User: A leucine on a loop of the target, a bacterial DUF4926 domain-containing protein, sits amid nanobody side chains. How does the starting design hold it?

Target: MKKIKELDTVALLKNIPKKNLSKGQVGTVVEKLDSNTFEIEFSNAKGETILTIPVKKRDLILLRFEPVSA

Starting nanobody, numbered sequentially: QVQLQESGGGLVQAGGSLRLSCAASGSTFSIVGMGWYRQAPGKQRELVAVIIDGNTNYADSVKGRFTISRDNAKNTVYLQMDSLRPEDTAVYYCNAMALDDEIEYYWGQGTQVTVSS

Advisor: That is target L63. Binder Y37 hydrogen-bonds to its backbone, while binder L47, V50 and M97 pack around it. CDR2 covers target K23 and G24, and CDR3 reaches target L13, I61, L62 and F65. All structures and outcomes here are predictions, not measurements.

User: Does binding survive the binder's CDR3 substitutions E104L and Y105W intact?

Advisor: No, it is predicted to weaken. E104 has no steady contact, but Y105 hydrogen-bonds to target L62's backbone and lies against F65. The candidate cannot be placed reliably, so the cause is unclear.

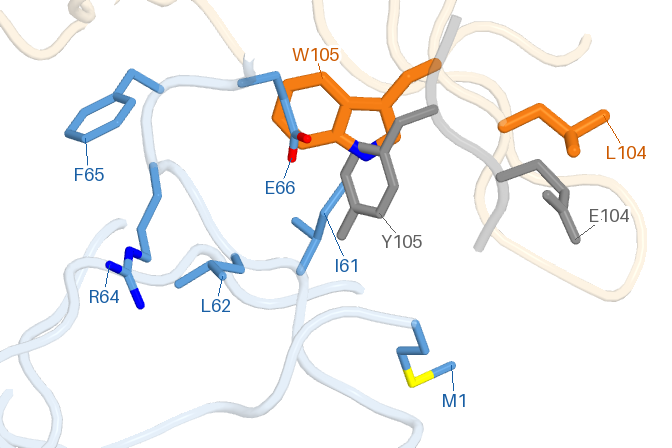
E104L and Y105W near target L62 and F65, with old side chains gray, new ones orange and target residues blue. These views use one predicted model apiece and draw its polar contacts as dashes; the text counts only contacts that most of the models share.

User: Predict how I103V with Y105L affects complex formation.

Advisor: It is predicted to be disfavoured. CDR3's I103 spans target L13 and I61. Valine shortens that reach and leucine lacks tyrosine's hydroxyl, but with the pose uncertain, either could matter.

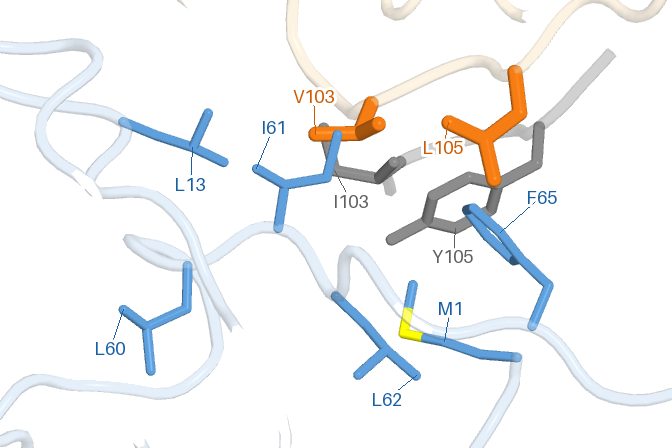
I103V and Y105L near target L13, I61 and L62.

User: Do V50L and D53Y, in CDR2, make a stronger partner than the parent sequence?

Advisor: No, an equivalent one is predicted, so neither is kept. Y53 adds target G24 to aspartate's K23 contact. L50 still meets target L63, but binder Y37 loses its hold there, possibly offsetting a gain.

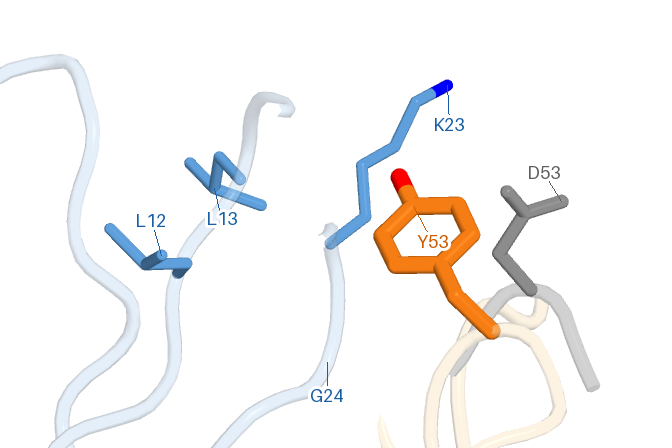
D53Y beside target K23 and G24.

User: Does I52T with Y105S enhance binding?

Advisor: No, predicted binding falls sharply, with no dependable pose. CDR2's I52 rests on target G24. Both replacements are smaller and polar, which probably sacrifices nonpolar burial.

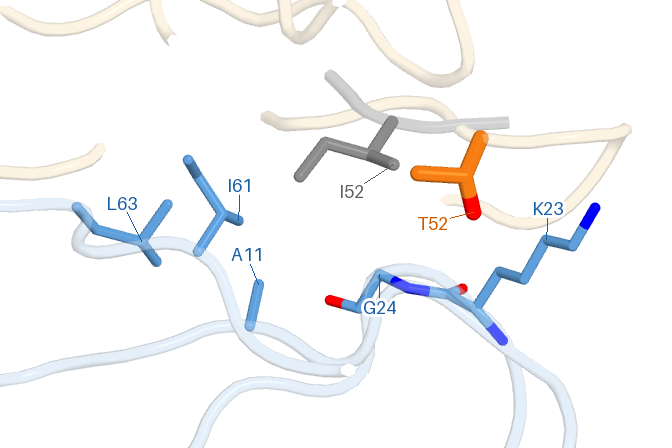
I52T near target G24, I61 and L63.

User: True or false: N57K with I103L boosts affinity.

Advisor: False; predicted affinity drops. CDR2's N57 hydrogen-bonds to target G24's backbone. Lysine could lose that bond and leucine fit differently against target I61, but the uncertain pose leaves this open.

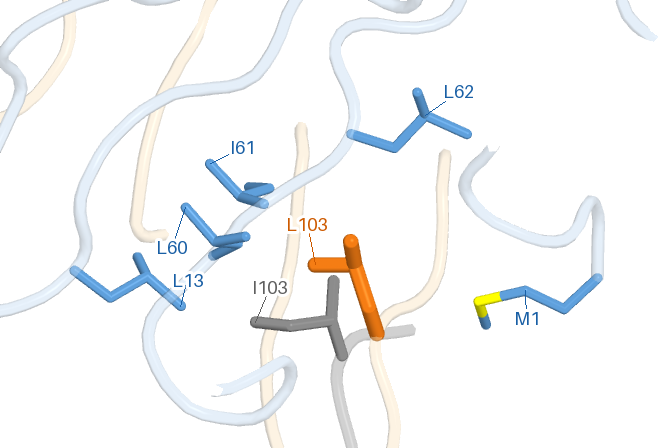
I103L near target L13 and I61.

User: Does binding survive D53Y alone?

Advisor: Yes, it is predicted to improve, and this becomes the parent sequence. The ring covers target K23 and G24, plausibly because glycine leaves room for a flat group. Binder R45 gains target F65, while V50 leaves L63. By comparison, V50L apparently cancels this benefit.

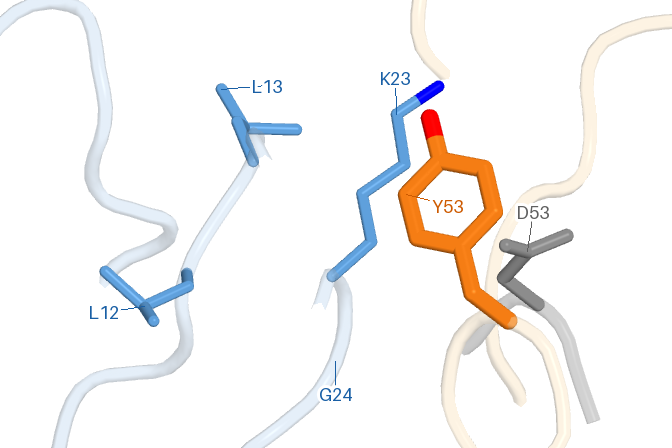
D53Y beside target L13, K23 and G24.

User: How do N55L and L99F affect complex formation?

Advisor: The prediction favours it, and both carry forward. In CDR2, L55 gives up asparagine's hydrogen bond to target K23's backbone but adds contact with Q25. In CDR3, F99 settles against target L13, which leucine only grazes. Either could supply the gain.

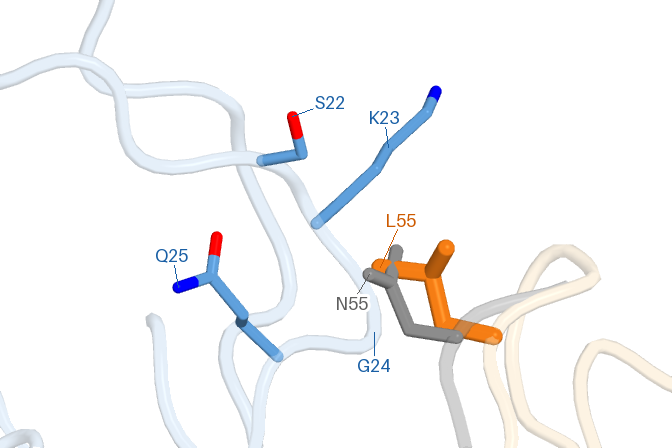
N55L beside target K23, G24 and Q25.

User: Do L55Q and N57H make a stronger partner?

Advisor: Yes, in the prediction, and both join the parent sequence. Q55 keeps leucine's contacts with target G24 and Q25, while its amide restores the bond to K23's backbone. H57 meets target V26, as asparagine does. The bond is a plausible cause, though not isolated.

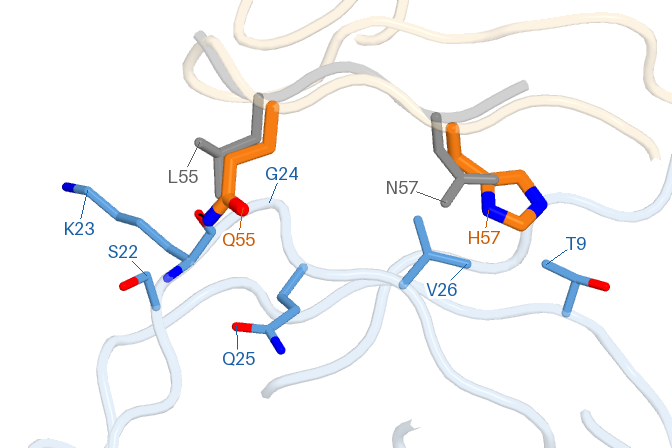
L55Q and N57H along target K23, G24, Q25 and V26.

User: Does F99G enhance binding?

Advisor: No, predicted binding is greatly reduced. Glycine loses the ring's contact with target L13, probably exposing that hydrophobic surface, and may also loosen CDR3.

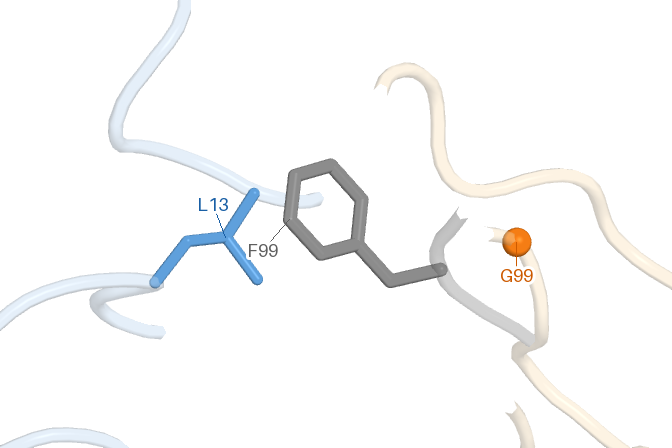
F99G beside target L13.

User: True or false: Y53H with Y105L boosts affinity.

Advisor: False; predicted affinity falls steeply. Y53 by now reaches target L13, which the smaller histidine misses. L105 trades target I61 and the L62 hydrogen bond for F65, and binder Q55's bond to K23 also goes. The losses cannot be apportioned.

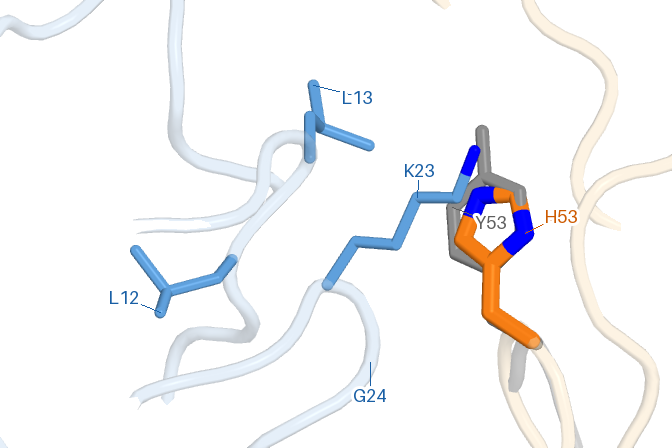
Y53H near target L13, K23 and G24.

User: Does binding survive Q55T intact?

Advisor: No, it is predicted to weaken. Threonine keeps target G24 but loses Q25 and the bond to K23's backbone, apparently being too short. Binder L47 also slips off target L63.

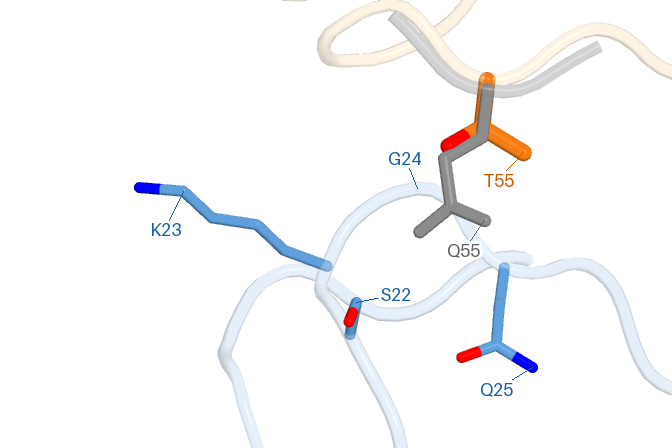
Q55T beside target K23, G24 and Q25.

User: Predict how M97F with Y105I affects complex formation.

Advisor: It is predicted to be favoured, and both carry forward. CDR3's M97 now touches only target I61, whereas F97 covers I61 and L63, and binder I52 gains I61. I105 makes no lasting contact, so the bond to target L62 is dispensable here. Fuller hydrophobic packing may compensate.

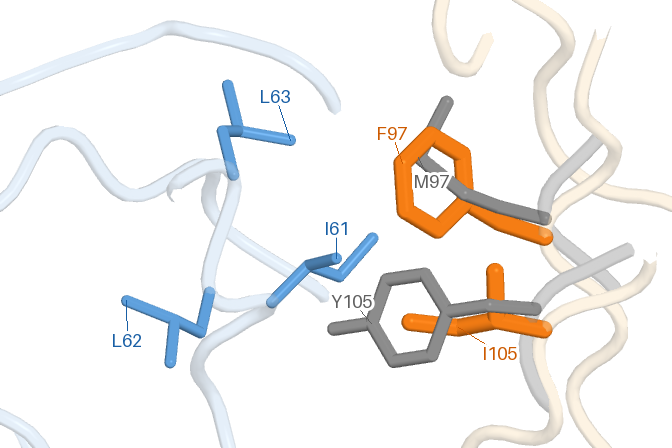
M97F and Y105I near target I61, L62 and L63.

User: Do I52Q and F97E make a stronger partner?

Advisor: No, a much weaker one is predicted, with no trustworthy pose. Both parent residues touch target I61, and burying an amide and a charge against that nonpolar surface is probably costly.

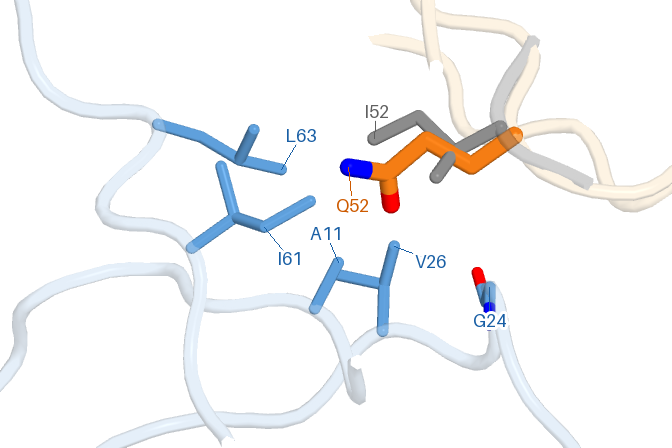
I52Q, overlaid on the parent sequence's pose, near target G24, I61 and L63.

User: Does Y53H with I103R enhance binding?

Advisor: No, predicted binding drops sharply, and the placement is unreliable. Y53 and I103 both cover target L13. A smaller ring and a charged arginine probably suit it poorly, though their effects are not separated.

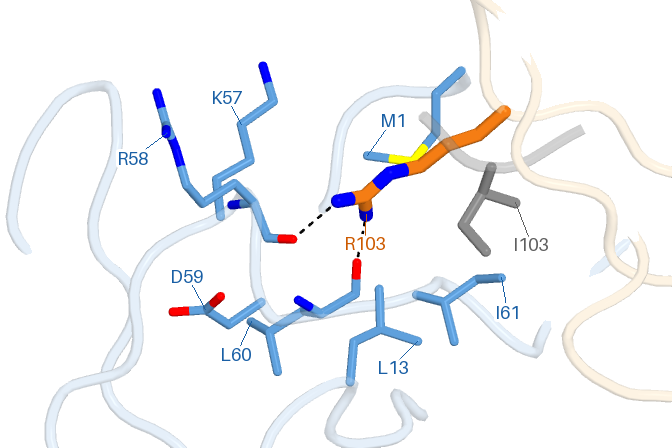
I103R near target L13 and I61.

User: True or false: F97V boosts affinity.

Advisor: False; predicted affinity falls a long way. Valine retains target I61 but loses L63, suggesting that this position needs size as well as hydrophobicity.

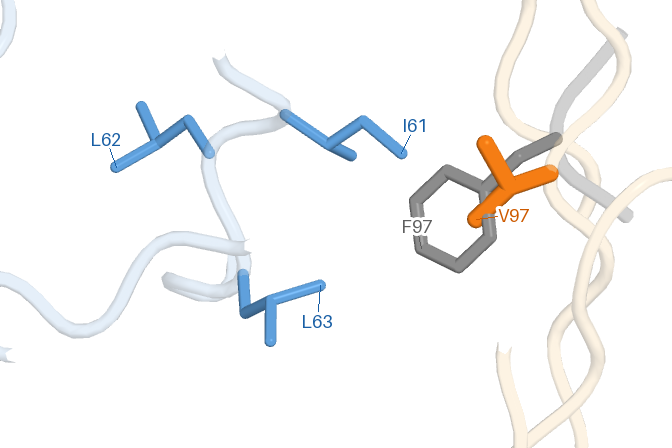
F97V beside target I61 and L63.

User: Does binding survive Y53L intact?

Advisor: No, it is predicted to weaken. Leucine touches target L13, K23 and G24 just as tyrosine does, so the contacts do not explain it. A flat ring may simply fit better.

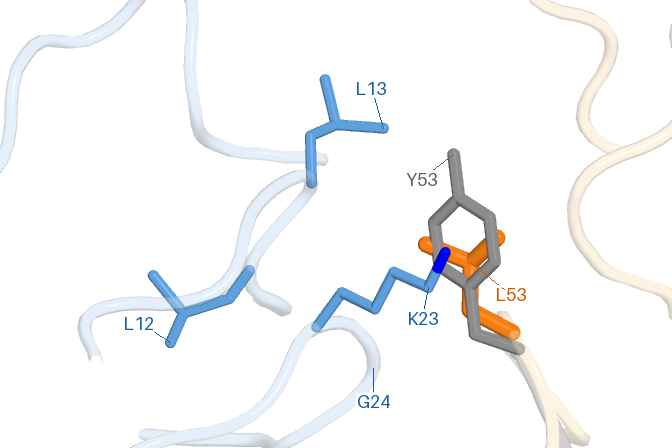
Y53L beside target L13, K23 and G24.

User: Which candidate is best overall?

Advisor: The one carrying D53Y, N55Q, N57H, M97F, L99F and Y105I. It is predicted to bind far better than the start, with a confidently modelled interface.

Final nanobody: QVQLQESGGGLVQAGGSLRLSCAASGSTFSIVGMGWYRQAPGKQRELVAVIIYGQTHYADSVKGRFTISRDNAKNTVYLQMDSLRPEDTAVYYCNAFAFDDEIEIYWGQGTQVTVSS

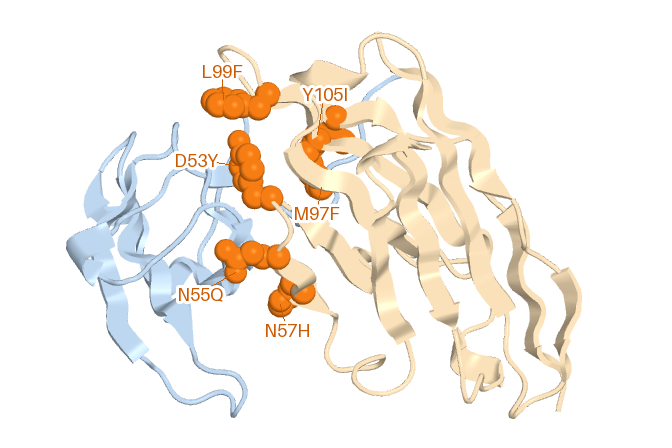
The final complex, with the target pale blue, the binder pale orange and side chains that differ from the start as orange spheres.

User: What does this target want from a binder?

Advisor: The predictions favour broad nonpolar cover of target L13, I61 and L63: phenylalanine at binder 97 and 99, tyrosine at 53, and the original isoleucines at 52 and 103, although those two are only tested in paired substitutions. At binder 55 they favour glutamine, long enough to meet target Q25 while bonding to K23's backbone, with H57 nearby on target V26. Framework Y37, R45, L47 and W107 hold target L63 and F65.

They disfavour shrinking binder 53, 55, 97 or 99 and, less certainly, enlarging V50 or putting polar or charged groups at 52, 97 and 103.